# Editing an antibody Fv against ribosome hibernation promoting factor

The target, ribosome hibernation promoting factor: MQITIRGHHLSITPAIEENIRDRFTQMTKHIDQVNSMQVKLSKDHQLDKRSKKGSANHIAEAIVRLPGIELFAQASADDMYNAITKLTDKLKRQLDKHRKMQLDYQPMEILAT

The starting Fv, numbered sequentially along each chain: VH: EVQLQQSGAELVKPGASVKLSCTASGFTLTSYLIHWVKQRPEKGLEWIGRINPDDDNTKYDPKFQDKATITADTSSNTAYLQLSSLTSEDTAVYYCAGSRFFQMGYWGQGTTLTVSS VL: DIQMTQSPASLSASVGETVTITCRASGNIDGWLAWYQQKQGKSPQLLVYNANELEDGVPSRFSGSGSGTQYSLKINSLQPEDFGSYYCQHEYSAVLTFGGGTKLEIK

Every structure and outcome here was predicted, and none was measured.

## Round 1: heavy p.Ser31Asn and p.Lys59Arg

With these two edits, the Fv was predicted to bind better. The starting design had no reliable placement on the target, so there were no old contacts to compare. Heavy Arg59 now formed a salt bridge with target Asp44 and a hydrogen bond to the target Gln46 backbone, plausibly anchoring CDR-H2. Heavy Asn31 only grazed the surface around target Phe72. Both edits were kept, and this design became the reference.

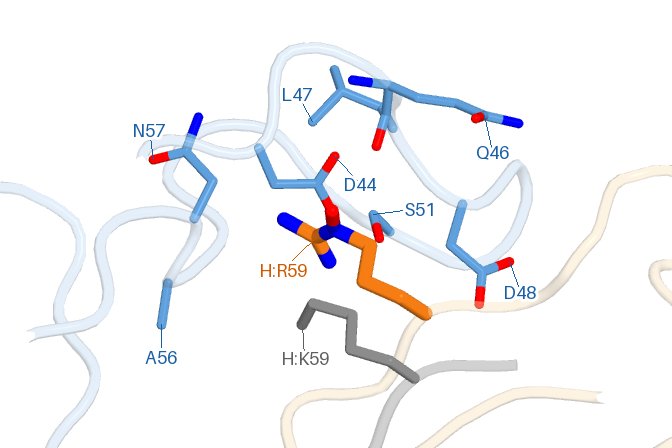
Heavy p.Lys59Arg is shown with the old side chain gray, the new one orange, and target residues including Asp44 and Gln46 blue. Dashes in these pictures mark polar contacts in a single prediction; the text counts only contacts that most of the models share.

## Round 2: heavy p.Thr30Asn and p.Phe101Glu

This pair was predicted to be strongly deleterious and was discarded. Heavy Thr30 had hydrogen-bonded through its backbone to target Gln74 and Lys90, while heavy Phe101 had lain across target strand residues including Glu61, Ile63 and Phe72. The variant had no dependable binding geometry, possibly because a carboxylate suited neither the nonpolar surface nor the nearby acid.

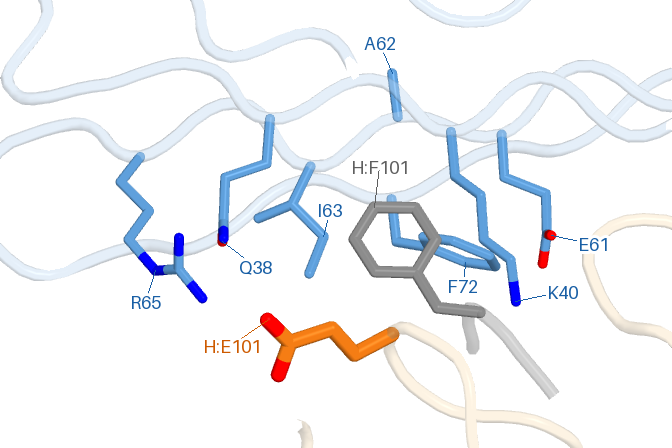
Heavy p.Phe101Glu is overlaid on the earlier pose, beside target Lys40, Glu61 and Ile63.

## Round 3: heavy p.Asn31Ser and light p.Trp32Phe

The variant was predicted to bind worse, so the reference stood. Heavy Asn31 had made only glancing contact, whereas light Trp32 had rested against target Arg6 and Lys40. Phenylalanine's smaller ring may have offered those cations less, but the new complex was too uncertain to show this.

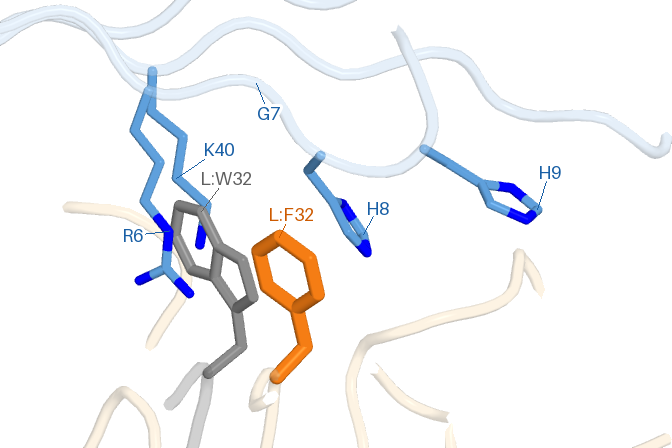
Light p.Trp32Phe appears with target Arg6, His8, His9 and Lys40.

## Round 4: heavy p.Asp54Ser and p.Thr58Ser

Predicted binding was far worse with the two serines, and neither was kept. Heavy Asp54 had formed a salt bridge with Lys90 on a target helix, while heavy Thr58 had merely brushed target Asp48. No clear pose emerged, and removing the charge pair seemed the likelier cause.

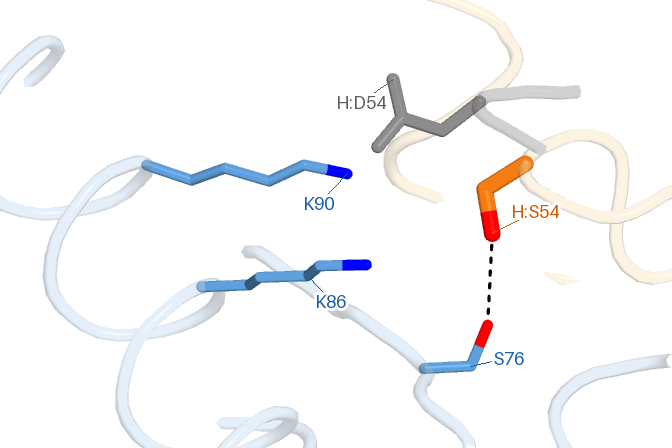
Heavy p.Asp54Ser is drawn near target Ser76, Lys86 and Lys90.

## Round 5: heavy p.Arg100His and light p.Trp32Phe

This combination was inferior by the score and was dropped. Heavy Arg100 had paired with target Glu70 and leaned on target Phe72. Histidine, shorter and mostly uncharged, probably could not sustain the salt bridge. However, the variant could not be placed reliably, and it also lacked the light-chain indole beside target Arg6 and Lys40.

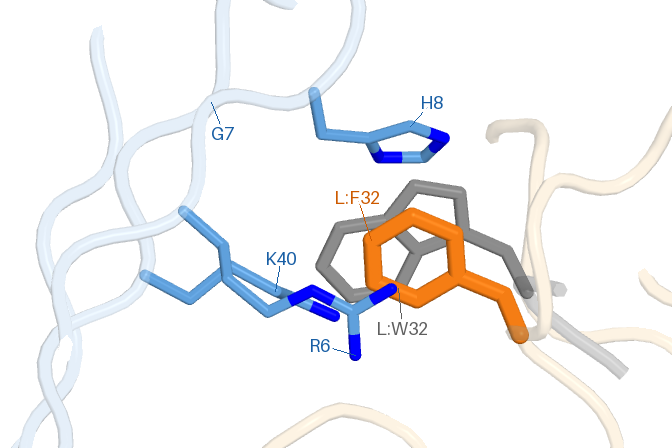
Target Arg6, Gly7, His8 and Lys40 are shown around light p.Trp32Phe.

## Round 6: heavy p.Asn31Gly and p.Ser99Leu

The edited Fv was predicted to bind much more weakly, leaving the reference unchanged. Both original residues had scarcely reached target Phe72, and the variant had no trustworthy pose, so contacts did not explain the loss. Glycine may have loosened CDR-H1, or leucine crowded CDR-H3.

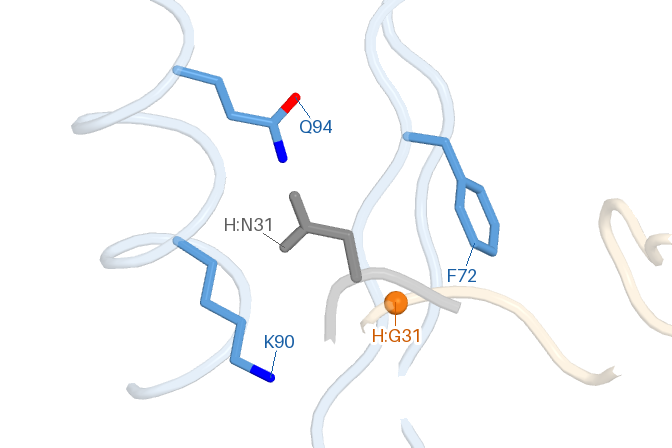
Heavy p.Asn31Gly appears beside target Phe72, Lys90 and Gln94.

## Round 7: heavy p.Asn31Val and p.Asn52Leu

These edits were predicted to be deleterious and were set aside. Heavy Asn31 had touched the target only lightly, but heavy Asn52 had hydrogen-bonded to target Gln74 and Ser76. Leucine had no polar group to replace those bonds, a possible reason why no convincing complex emerged.

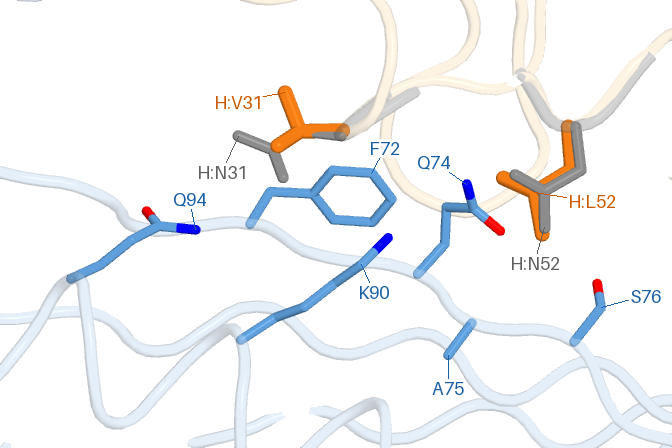
Heavy p.Asn31Val and p.Asn52Leu are laid onto the earlier pose, near target Phe72, Gln74 and Ser76.

## Round 8: heavy p.Asn52Gln and p.Phe102Glu

By the score, this design was inferior, and the reference remained. Its placement was uncertain. Glutamine retained the amide of heavy Asn52, but its extra length may have misaligned the bonds to target Gln74 and Ser76. Heavy Phe102 had packed against target Lys40, and offering that lysine an opposite charge did not rescue the pair.

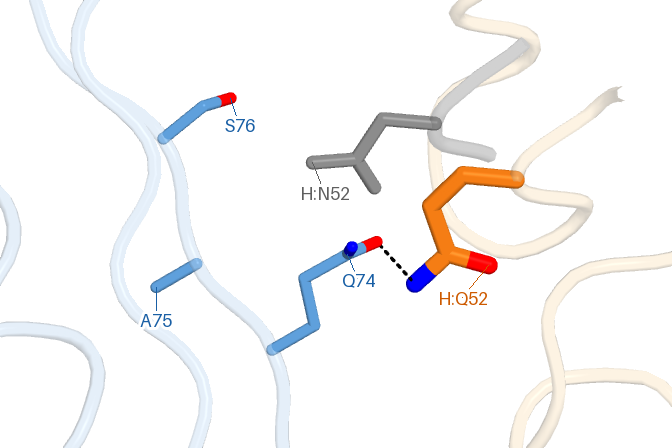
Heavy p.Asn52Gln is shown with target Gln74, Ala75 and Ser76.

## Round 9: heavy p.Ser99Gly and p.Phe101Ile

Weaker binding was predicted, and both edits were discarded. Heavy Ser99 had made little contact, while heavy Phe101 had covered a broad patch of the target's strands. The variant found no well-defined pose, hinting that hydrophobicity could not replace a flat ring, although glycine's flexibility may also have mattered.

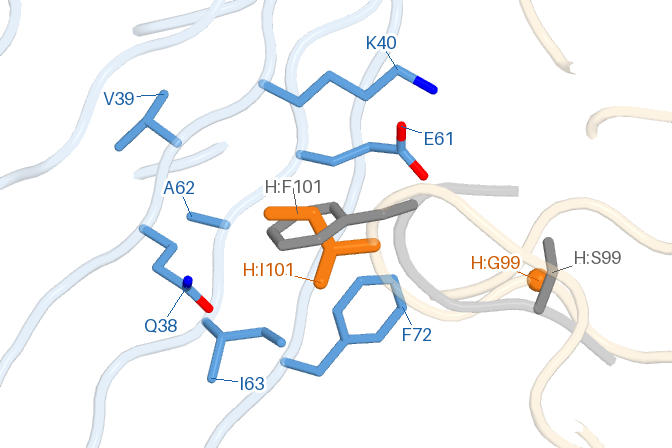
Heavy p.Phe101Ile and p.Ser99Gly appear with target Lys40, Glu61, Ile63 and Phe72.

## Round 10: heavy p.Tyr32Arg and light p.Tyr92Asp

Replacing both tyrosines gave a design predicted to bind far more tightly, and it became the reference. Heavy Arg32 lay against target Phe72, as the tyrosine had. Light Tyr92 had packed against target His9 and bonded through its backbone to target His8 and His9, whereas light Asp92 simply hydrogen-bonded to His9.

Elsewhere, heavy Phe102 gained contact with target Ser42, and light Trp32 with target Gly7. Heavy Arg100 left target Phe72 and approached the like-charged target Arg65. The aromatic residues may have seated better, but these mixed changes did not fully explain so large a gain, and neither edit was tested alone.

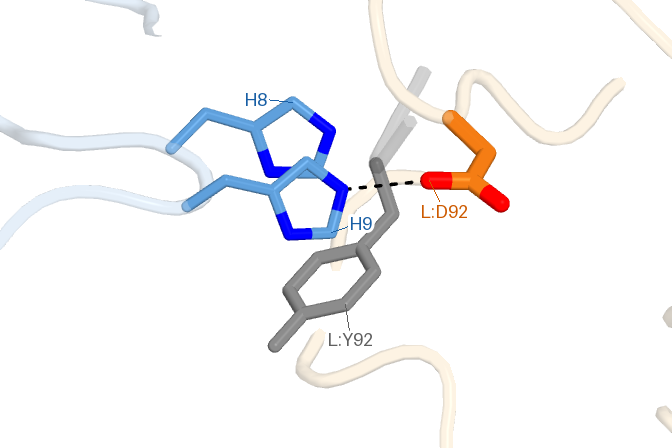
Light p.Tyr92Asp is drawn beside target His8 and His9.

## Round 11: heavy p.Asp55Gly and p.Arg59Gln

This variant was predicted to bind worse than the new reference and was dropped. Heavy Gly55 lost the aspartate's hydrogen bonds to target Lys52 and Ser76. Heavy Gln59 exchanged the salt bridge with target Asp44 for a bond to the target His45 backbone. New hydrogen bonds from heavy Asp54 and Thr58 apparently did not compensate.

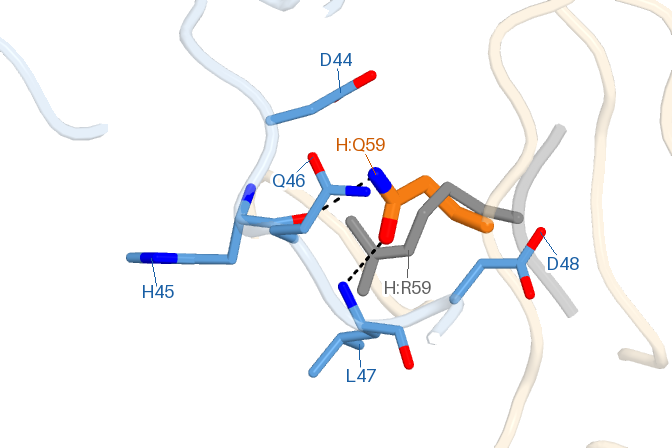
Heavy p.Arg59Gln is shown near target Asp44, His45 and Gln46.

## Round 12: heavy p.Arg59Lys and light p.Ala94Ser

Together, the edits were predicted to be neutral, so the reference stayed. Heavy Lys59 preserved the salt bridge with target Asp44, suggesting that either cation could serve in this setting. Light Ser94 added a hydrogen bond to the same aspartate, where alanine had made no stable contact.

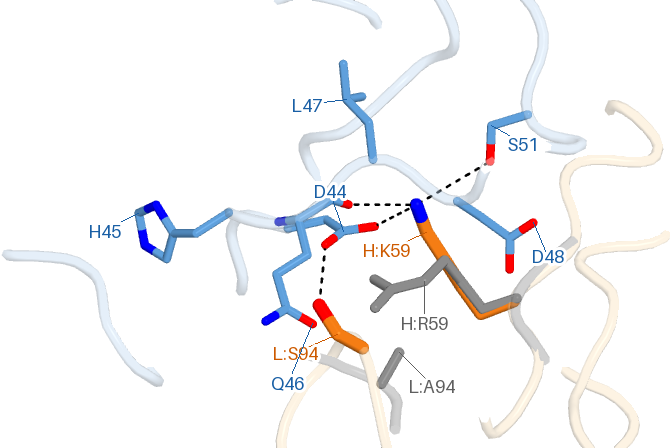
Heavy p.Arg59Lys and light p.Ala94Ser appear with target Asp44 and Gln46.

## Round 13: heavy p.Ser99Lys and light p.Trp32Glu

The two new charges were predicted to be deleterious and were not retained. Heavy Lys99 replaced serine's hydrogen bond to target Glu61 with a salt bridge, but sat near the positive target Lys40. Light Glu32 formed salt bridges with target Arg6 and Lys40, giving up tryptophan's broad packing and its hydrogen bond to target His8. Repulsion and lost packing may have outweighed the added ion pairs.

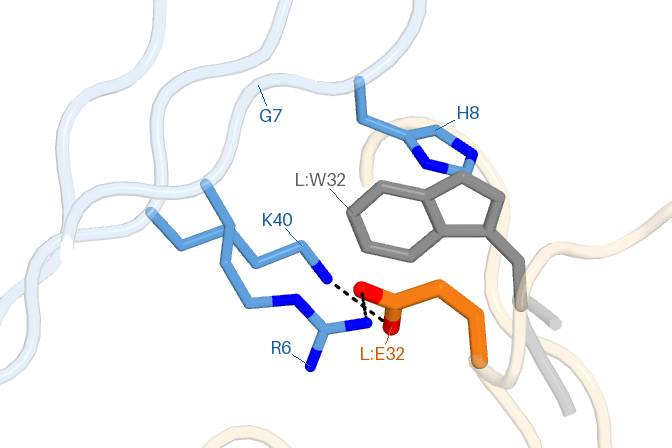
Light p.Trp32Glu is drawn with target Arg6, Gly7, His8 and Lys40.

## Round 14: heavy p.Leu33Tyr and p.Phe102Tyr

The double tyrosine variant was far inferior by the score and was discarded. Heavy Tyr33 packed against target Gln74, as leucine had. Heavy Phe102 had contacted target Lys40, Ser42, Ile59 and Glu61, but tyrosine only skimmed Lys40, perhaps for lack of room for its hydroxyl. Heavy Thr30 and Asn31 also lost backbone hydrogen bonds, so the bulkier heavy Tyr33 may have disturbed its own loop.

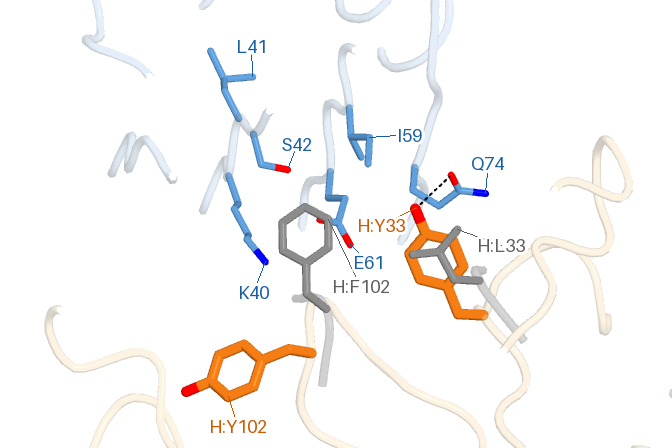
Heavy p.Phe102Tyr and p.Leu33Tyr are shown with target Lys40, Ile59, Glu61 and Gln74.

## Round 15: heavy p.Leu33Val and light p.Ser93Arg

This Fv was predicted to bind more weakly, and the reference held. The shorter heavy Val33 hardly reached target Gln74, against which leucine had packed. Light Arg93 rested on target His9 instead of hydrogen-bonding to it as serine had. Either change could have contributed.

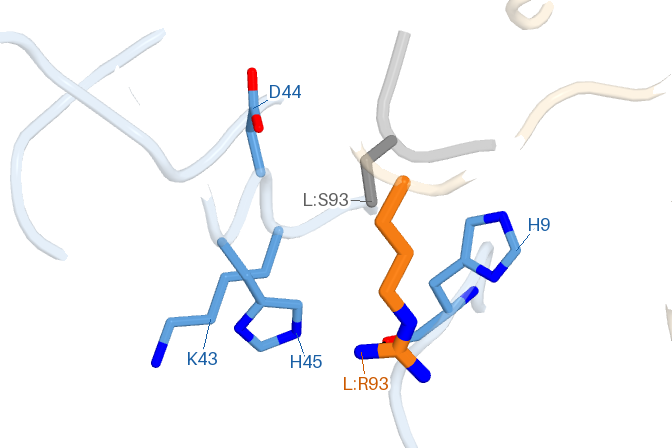
Light p.Ser93Arg appears near target His9, Lys43, Asp44 and His45.

## Round 16: light p.Asp30Gly and p.Ser93Arg

Predicted binding was essentially unchanged, and the edits were not adopted. Light Gly30 lost the backbone hydrogen bond to target Arg6, and light Arg93 traded the bond to target His9 for faint contacts. Both bonds therefore seemed dispensable, pointing to heavy p.Leu33Val as the likelier liability in round 15.

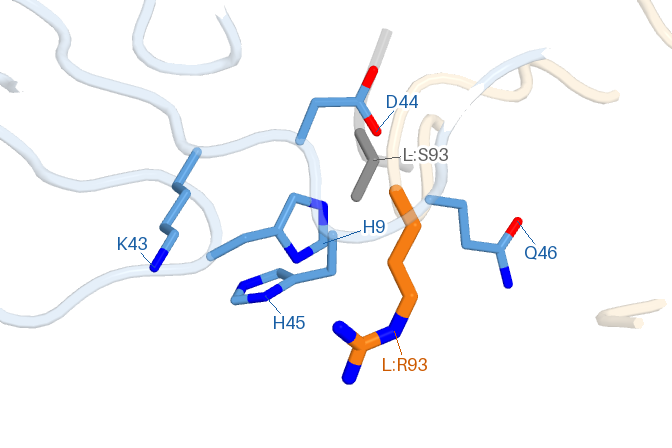
Light p.Ser93Arg is shown with target His9, His45 and Gln46.

## The final design

The round 10 design was best overall and was predicted to bind far better than the start, with moderate confidence in its modelled interface. It carried heavy p.Ser31Asn, p.Tyr32Arg and p.Lys59Arg, plus light p.Tyr92Asp.

Its sequence: VH: EVQLQQSGAELVKPGASVKLSCTASGFTLTNRLIHWVKQRPEKGLEWIGRINPDDDNTRYDPKFQDKATITADTSSNTAYLQLSSLTSEDTAVYYCAGSRFFQMGYWGQGTTLTVSS VL: DIQMTQSPASLSASVGETVTITCRASGNIDGWLAWYQQKQGKSPQLLVYNANELEDGVPSRFSGSGSGTQYSLKINSLQPEDFGSYYCQHEDSAVLTFGGGTKLEIK

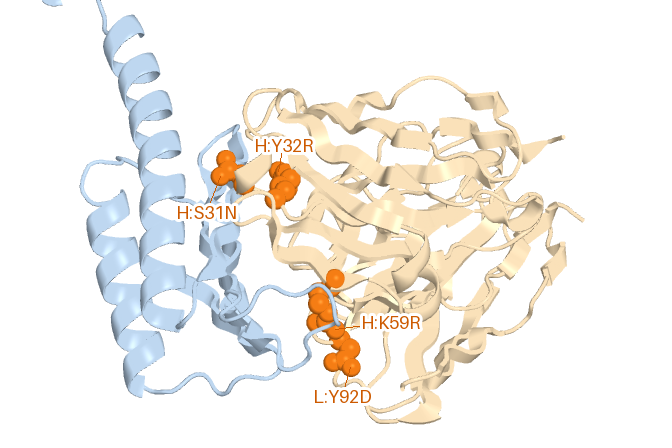
The final complex is shown with the target pale blue, the binder pale orange, and side chains that differ from the start as orange spheres.

## What the predictions favored

Because edits came in pairs, preferences at single positions remained inferences. The predictions favored an aromatic center on the target's strands: heavy Phe101 and Phe102 around target Lys40 and Glu61, and light Trp32 along target Arg6 to His8.

Around it, they favored complementary charges, with heavy Asp54 facing target Lys90, heavy Arg100 facing target Glu70, and arginine or lysine at heavy position 59 facing target Asp44. Near target Gln74 and Ser76, they preferred the short polar heavy Asn52 and Asp55 and the medium-sized heavy Leu33. Heavy Arg32 with light Asp92 was strongly preferred over two tyrosines.

The changes to avoid, by these predictions, were removing those charge pairs, resizing heavy Leu33, and replacing the central aromatics, even with similar rings or with residues that added salt bridges.